Q: The target is an HMA domain-containing protein from Pseudomonadota: MPVFRVDDMTCGHCVSTITKALQATDKDAKVTVDLAQHLVMVEPTEASAQELNDAITEAGYTPVPLQAASVVAEPVQQRGCCGCR

The starting antibody Fv, its heavy (H:) and light (L:) chains each numbered sequentially, is: VH: DVQLQESGPSLVKPSQTLSLTCSVTGDSITSDAWSWIRKFPGNRLEYMGFVDQEGNTNYNPSLKSRISITRDTSKNQYYLDLNSVTTEDTATYYCANNRFEYWGQGTLVTVSA VL: DIVLTQSPATLSVTPGNSVSLSCRASQSVDVLLHWYQQKSHESPRLLIKYGNELVSGIPSRFSGSGSGTDFTLSINSVETEDFGMYFCQQIFGRPLTFGGGTKLEIK

Modelled complex:
């Protein structure tokens, strides 16, 4: 099961944005987001772990895969937060 | 650097409410989720619950409706209330961020008649 | 609740020797398991995150391995400052739970 740490996911809007991006990539995937732990867990139906990682990155966040298979995290670029602060 | 410090009474009578404060310095409490953990005599740790970045809470079902975790963002503090305590609630209580990187020093609370 | 069983309950070791501490989960927790050290009169100290990630500032003689249900904390060349309690914690399921601990003591 792909698991990502997303430390720049800081509010419920971030959760919604990430969830929508993952579902757009794999519409039947079960997405579980834990804001308090900064974790995103995905049970995919068709997307690869790399495609899910890329979806989170393209949504403007910095995922770090946790013992995920062949996933390459992008270097961190500071993008604006969702305005929760 | 983020620092946490517990405060409150060290002795509480059975049936009363145990109330503790965690004071946070070095960061805003709205930027993280904050938890309470307790350690019983005999070295058993129990996760009690958290309040998240938006003020939402999640509690250990073993504590059911006895527990309340609240916060005051203007004082940069969060609180534990545990109702209807018994001697089985005697423990050292810790506050920590909910990724467990920062912990308070702990405060021993004894529940005794 | 996900139960974490730590073994052995007590481990006696001569400084300089290496040890391994076990944590077994009642169901898979993926890699979502942390390890803590707690010395007498101190708060828990996070050592290892997510099964194998060494926390900044923790000596490299500490390492973690495993996934799913079986996890191991290893200490190479135990030093006198390492004696104390060690706990595992899972963050996969709610409520979050801790293991019962392993006491590391001088032989």

A: Every structure and effect on binding here is a computational prediction, not a measurement.

Q: Round one makes H:Ser31→His and H:Arg99→Ser. On the target, whose residues go unprefixed, H:Ser31 grazes Arg85, while H:Arg99 forms a salt bridge with Asp7 and rests against Gln37 and His38. Do these mutations weaken the interaction?

A: No, the predicted interaction is essentially unaffected, so the starting design remains the incumbent. Neither new residue holds a contact, suggesting the Asp7 bridge is dispensable.

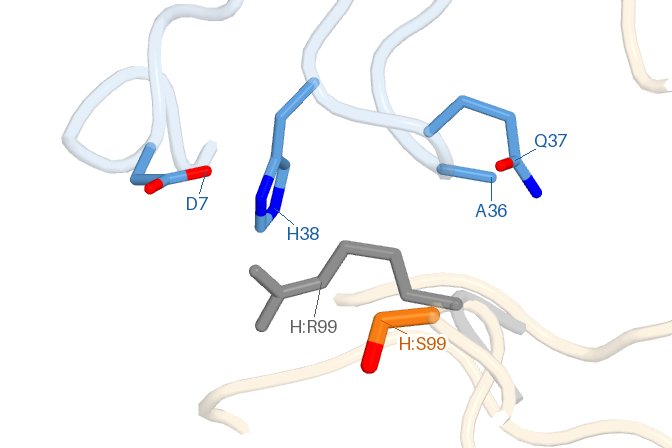
H:Arg99→Ser near Asp7, Gln37 and His38, with the old side chain gray, the new one orange and target residues blue. The close-ups each come from a single predicted structure, whose polar contacts are dashed; the description keeps to bonds found in a majority of the models.

Q: L:Val31 touches Leu66 and Gln67, and L:Leu32 sits against Val3 and Leu39. What would you expect L:Val31→Ser with L:Leu32→Tyr to do to binding?

A: Probably weaken it greatly. No reliable pose emerges. Tyrosine may crowd this hydrophobic patch, and serine may give up useful packing.

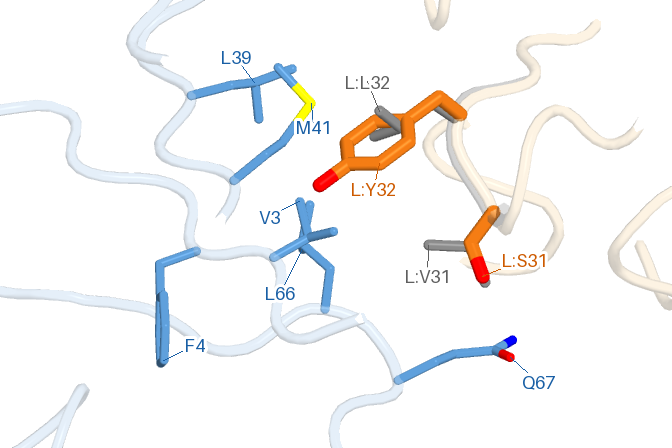
L:Val31→Ser and L:Leu32→Tyr, overlaid on the incumbent's pose, near Val3, Leu39, Leu66 and Gln67.

Q: L:Tyr50 lies against Arg5 and Leu66, while L:Asn52 has no steady partner. What would you anticipate from L:Tyr50→Thr with L:Asn52→Arg?

A: A decline in predicted binding. Threonine keeps Leu66 but loses Arg5, and the new arginine engages nothing. The ring's reach across both target residues probably matters.

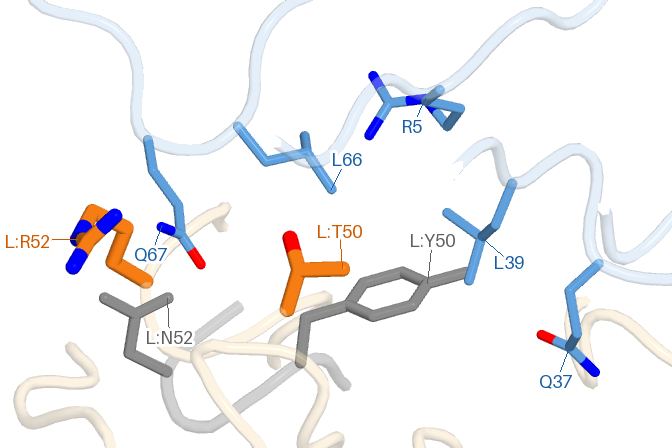
L:Tyr50→Thr and L:Asn52→Arg near Arg5 and Leu66.

Q: L:Ile91 presses on Gln37, and L:Arg94 forms a salt bridge with Asp34. Claim: L:Ile91→Leu with L:Arg94→Asn beats the incumbent. Agree or disagree?

A: Disagree; it is predicted to bind worse. Leucine only brushes Gln37 and asparagine loses Asp34, either of which could be responsible. Elsewhere, L:Tyr50 gains Leu39 and L:Leu32 loses Val3.

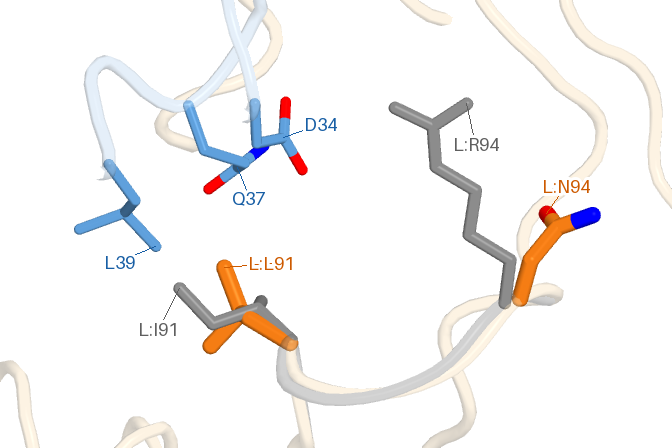
L:Ile91→Leu and L:Arg94→Asn near Asp34 and Gln37.

Q: L:Asp30 skims Met1 and Val3, near where L:Leu32 meets Val3 and Leu39. Does L:Asp30→Ser with L:Leu32→Phe weaken the interaction?

A: Yes, the modelled interaction weakens sharply, leaving no trustworthy pose. Suspicion falls on another aromatic replacement for L:Leu32, though it is not isolated.

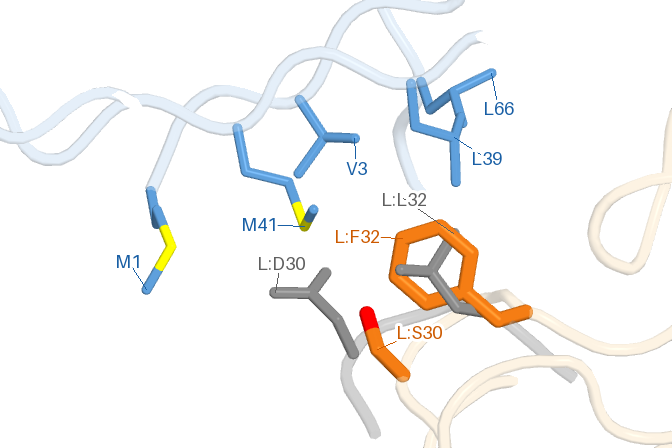
L:Asp30→Ser and L:Leu32→Phe near Met1, Val3 and Leu39.

Q: The backbone of H:Asn98 hydrogen-bonds to Gln37, and L:Tyr50 spans Arg5 and Leu66. What should H:Asn98→Gln with L:Tyr50→Asp do to binding?

A: Probably weaken it. Yet glutamine keeps the backbone bond and adds Ala36, aspartate pairs with Arg5 while touching Leu66, and H:Arg99 gains a hydrogen bond to His38. These contacts don't explain the decline.

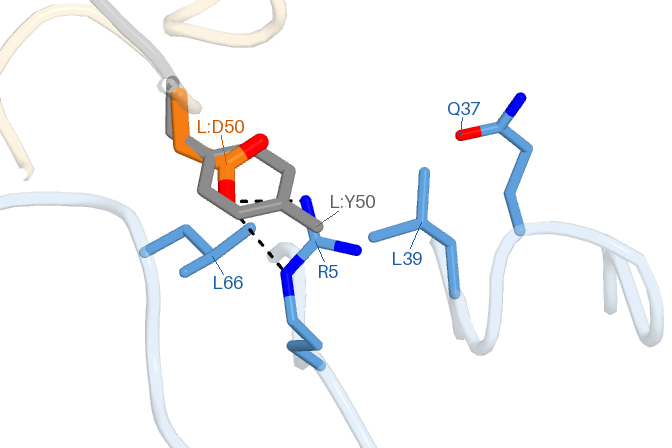
L:Tyr50→Asp near Arg5 and Leu66.

Q: L:Glu53 makes a salt bridge with Arg5, and L:Ile91 contacts Gln37. What outcome would you anticipate for L:Glu53→Asp with L:Ile91→Leu?

A: A computed decline. The shorter aspartate hardly reaches Arg5. Leucine packs against Gln37 and bonds to it through its backbone, H:Asn98 loses its own Gln37 bond, and L:Tyr50 gains Leu39. Losing the bridge with no replacement contact may hurt, as may leucine's different branching.

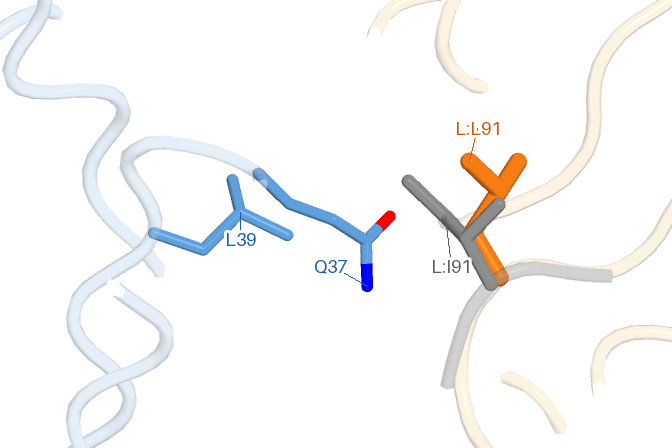
L:Ile91→Leu near Gln37 and Leu39.

Q: H:Phe50 rests on Ala36, and L:Leu32 on Val3 and Leu39. Claim: H:Phe50→Tyr with L:Leu32→Phe makes a better binder. Agree?

A: Disagree; predicted binding is far worse. Both positions keep their partners and L:Asp30 gains a hydrogen bond to Gln67, but L:Ile91 comes off Gln37. The bulkier L:Phe32 may disturb neighbouring packing.

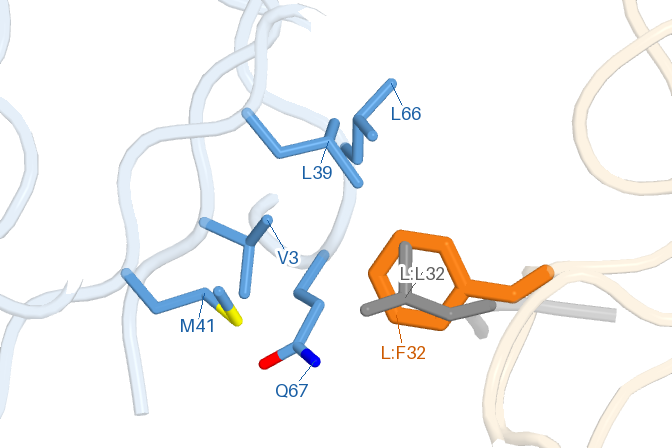
L:Leu32→Phe near Val3 and Leu39.

Q: H:Glu54 touches Cys11 and hydrogen-bonds to the Gly12 backbone, while L:Asn52 lacks a stable contact. Does H:Glu54→Asp with L:Asn52→His weaken the interaction?

A: No, the predicted interaction tightens, and this becomes the incumbent. Aspartate keeps both loop contacts, histidine grazes Leu66, and L:Asp30 gains a hydrogen bond to Gln67. A shorter, less flexible acid may suit the loop, but either mutation could be responsible.

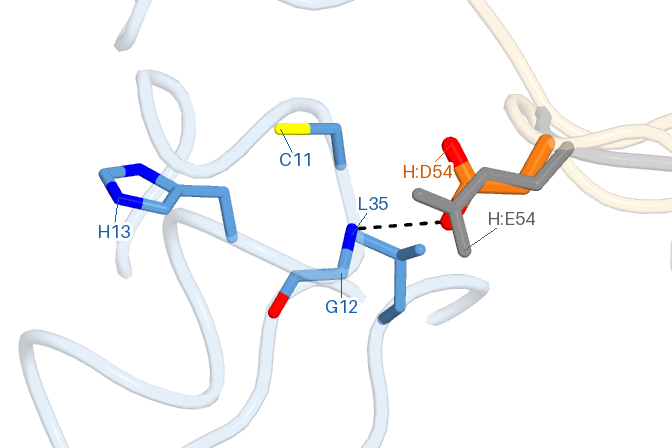
H:Glu54→Asp near Cys11 and Gly12.

Q: L:Leu32 still covers Val3 and Leu39, and L:Ile91 meets Gln37. What would you expect of binding after L:Leu32→Phe with L:Ile91→Thr?

A: Probably a large loss, and no dependable pose is found. Every aromatic replacement of L:Leu32 has accompanied a steep drop, suggesting limited room against these target strands.

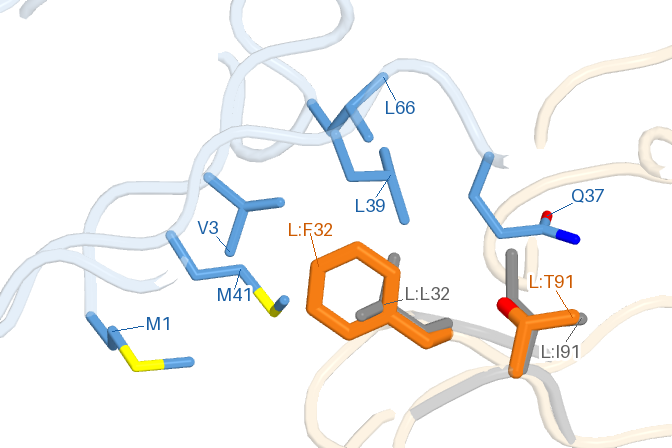
L:Leu32→Phe and L:Ile91→Thr, overlaid on the incumbent's pose, near Val3, Gln37 and Leu39.

Q: H:Arg99 now lies against Gln37 and His38, hydrogen-bonding to the latter, and L:Arg94 pairs with Asp34. What do you anticipate from H:Arg99→Ile with L:Arg94→Leu?

A: A steep predicted decline, with the pose left uncertain. Neither hydrocarbon side chain can replace arginine's polar interactions, and leaving Asp34 unpartnered is a plausible cost.

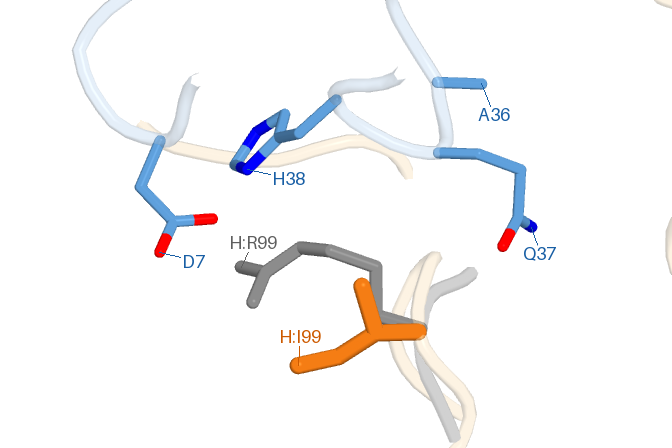
H:Arg99→Ile, overlaid on the incumbent's pose, near Gln37 and His38.

Q: L:Gly51 makes no lasting contact, and L:Arg94 has its Asp34 bridge. Claim: L:Gly51→Ala with L:Arg94→Tyr beats the incumbent. Agree or disagree?

A: Agree, it is predicted to bind better, and both mutations carry forward. Tyrosine hydrogen-bonds to Asp34 and packs against it, which may outweigh the lost charge pair. Alanine finds no partner, though it could help by stiffening its loop.

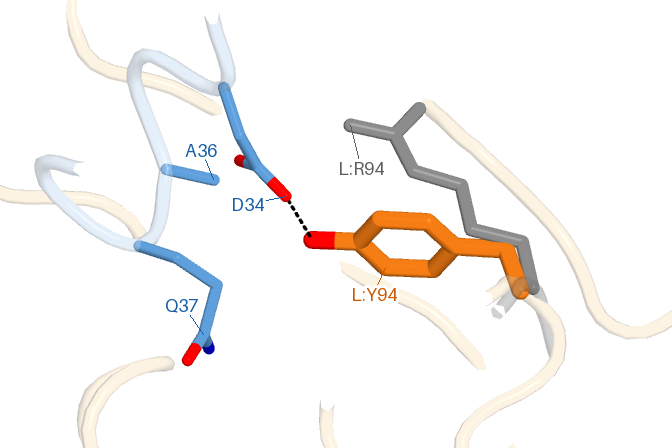
L:Arg94→Tyr near Asp34.

Q: H:Arg99 contacts Gln37 and His38, and L:Ile91 also touches Gln37. Does H:Arg99→Phe with L:Ile91→Asn weaken the interaction?

A: Yes, the prediction is much weaker binding, without a credible pose. Changing two neighbours of Gln37 together may spoil the fit around that target loop.

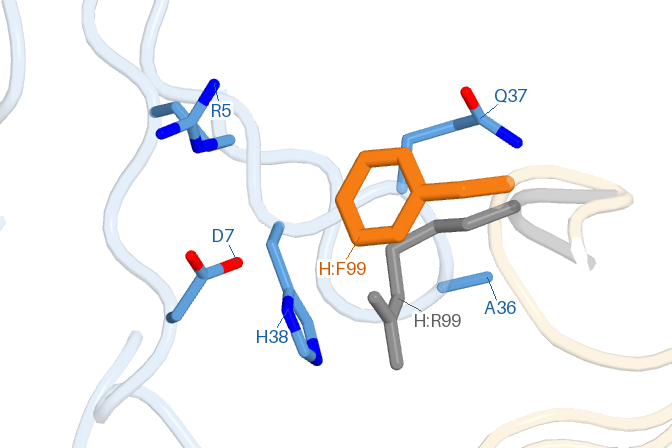
H:Arg99→Phe, overlaid on the incumbent's pose, near Gln37 and His38.

Q: L:Glu53 pairs with Arg5, and L:Ile91 leans on Gln37. What would L:Glu53→Tyr with L:Ile91→Val do to binding, if anything?

A: Probably nothing, so the incumbent stays. Tyrosine trades Arg5 for packing against Leu66, valine's backbone takes over the Gln37 bond from H:Asn98, and L:Tyr50 gains Leu39. The new packing may offset the lost bridge.

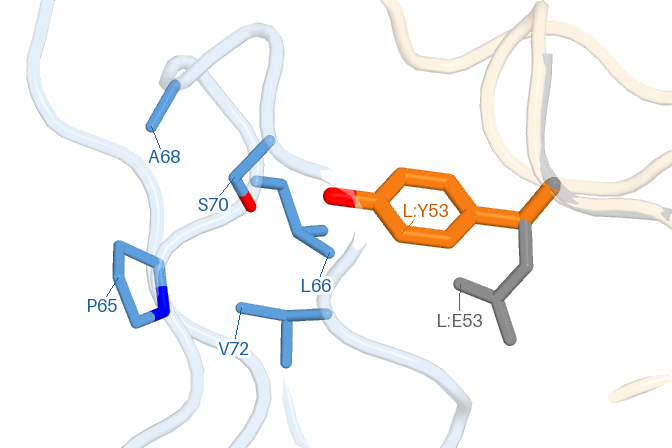
L:Glu53→Tyr near Leu66, with the incumbent overlaid on the variant's pose.

Q: H:Ser31 brushes Arg85, and L:Tyr94 bonds to and rests against Asp34. What would you anticipate from H:Ser31→Thr with L:Tyr94→Trp?

A: A large decline in modelled binding. Neither newcomer holds a contact, and H:Gln53 replaces H:Arg99 in hydrogen-bonding to His38. Tryptophan is bulkier and lacks the hydroxyl, so losing Asp34 seems the likelier cause.

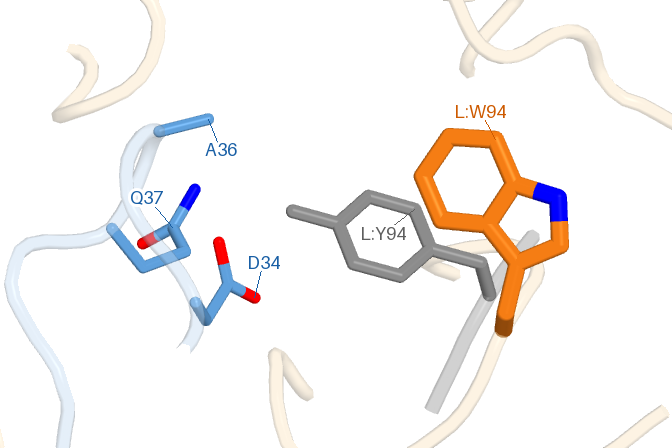
L:Tyr94→Trp near Asp34.

Q: L:Asp30 only just reaches Met1 and Gln67, and L:Gly93 has no steady partner. Claim: L:Asp30→Ile with L:Gly93→Asp is the better binder. Agree?

A: Agree, computed binding improves, making this the incumbent. Isoleucine nestles against Met1 and Gln67, while the new aspartate stays unengaged. L:Phe92 gains Met41, and the backbone bond to Gln37 passes from H:Asn98 to L:Ile91. Broader hydrophobic packing probably helps, though the mutations' shares are unknown.

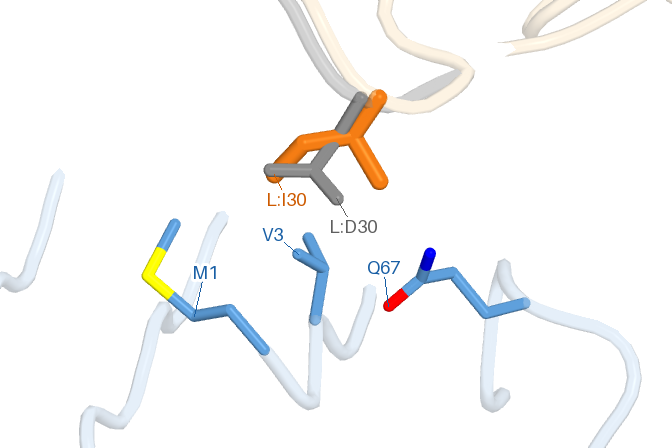
L:Asp30→Ile near Met1 and Gln67.

Q: H:Phe100 grazes Gln37, and L:Val31 sits against Leu66. Does H:Phe100→Tyr with L:Val31→Ile weaken the interaction?

A: Yes, it weakens the predicted interaction. Tyrosine holds no contact, isoleucine keeps Leu66, and L:Leu32 loses Val3, perhaps nudged by its larger neighbour.

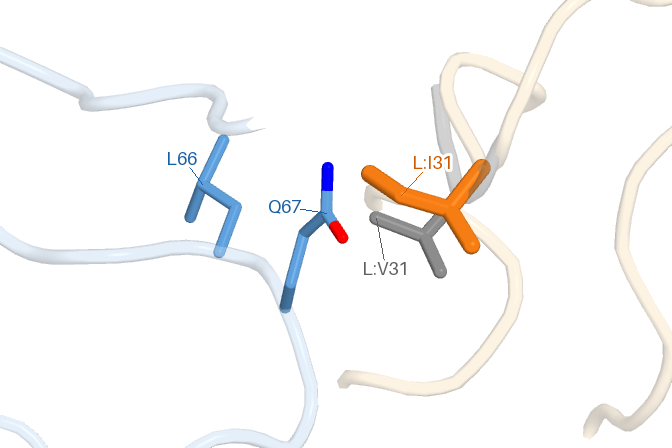
L:Val31→Ile near Leu66 and Gln67.

Q: Which design is best overall?

A: The incumbent from round sixteen, carrying H:Glu54→Asp, L:Asp30→Ile, L:Gly51→Ala, L:Asn52→His, L:Gly93→Asp and L:Arg94→Tyr. It is predicted to bind far better than the start, with a confidently modelled interface: VH: DVQLQESGPSLVKPSQTLSLTCSVTGDSITSDAWSWIRKFPGNRLEYMGFVDQDGNTNYNPSLKSRISITRDTSKNQYYLDLNSVTTEDTATYYCANNRFEYWGQGTLVTVSA VL: DIVLTQSPATLSVTPGNSVSLSCRASQSVIVLLHWYQQKSHESPRLLIKYAHELVSGIPSRFSGSGSGTDFTLSINSVETEDFGMYFCQQIFDYPLTFGGGTKLEIK

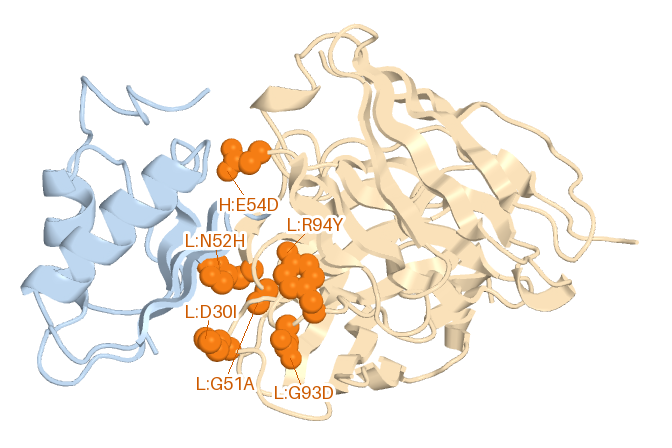
The final complex, with the target pale blue, the binder pale orange and the changed side chains as orange spheres.

Q: What does this target want from a binder?

A: The predictions favor closely fitted hydrophobic packing over Met1, Val3, Leu39, Met41 and Leu66, supplied by aliphatic L:Ile30, L:Val31 and L:Leu32 and aromatic L:Phe92. L:Tyr50 should span Arg5 and Leu66, while the L:Glu53 salt bridge appears replaceable.

Along Asp34 to His38, they favor a side chain that reaches and bonds to Asp34, as L:Tyr94 does, and a nonpolar, beta-branched one like L:Ile91 beside Gln37. The short acid H:Asp54 suits the Gly12 backbone. H:Gln53 bonds to the Leu35 backbone, H:Ala33, H:Phe50 and H:Asn98 surround Ala36, and H:Arg99 covers Gln37 and His38, though serine is tolerated there in the starting design.

They disfavor aromatics in place of L:Leu32 most consistently, along with small replacements for L:Tyr50, leucine or polar residues for L:Ile91, large hydrophobes for H:Arg99, and anything that abandons Asp34. Because every round pairs two mutations, each single-position preference remains an inference.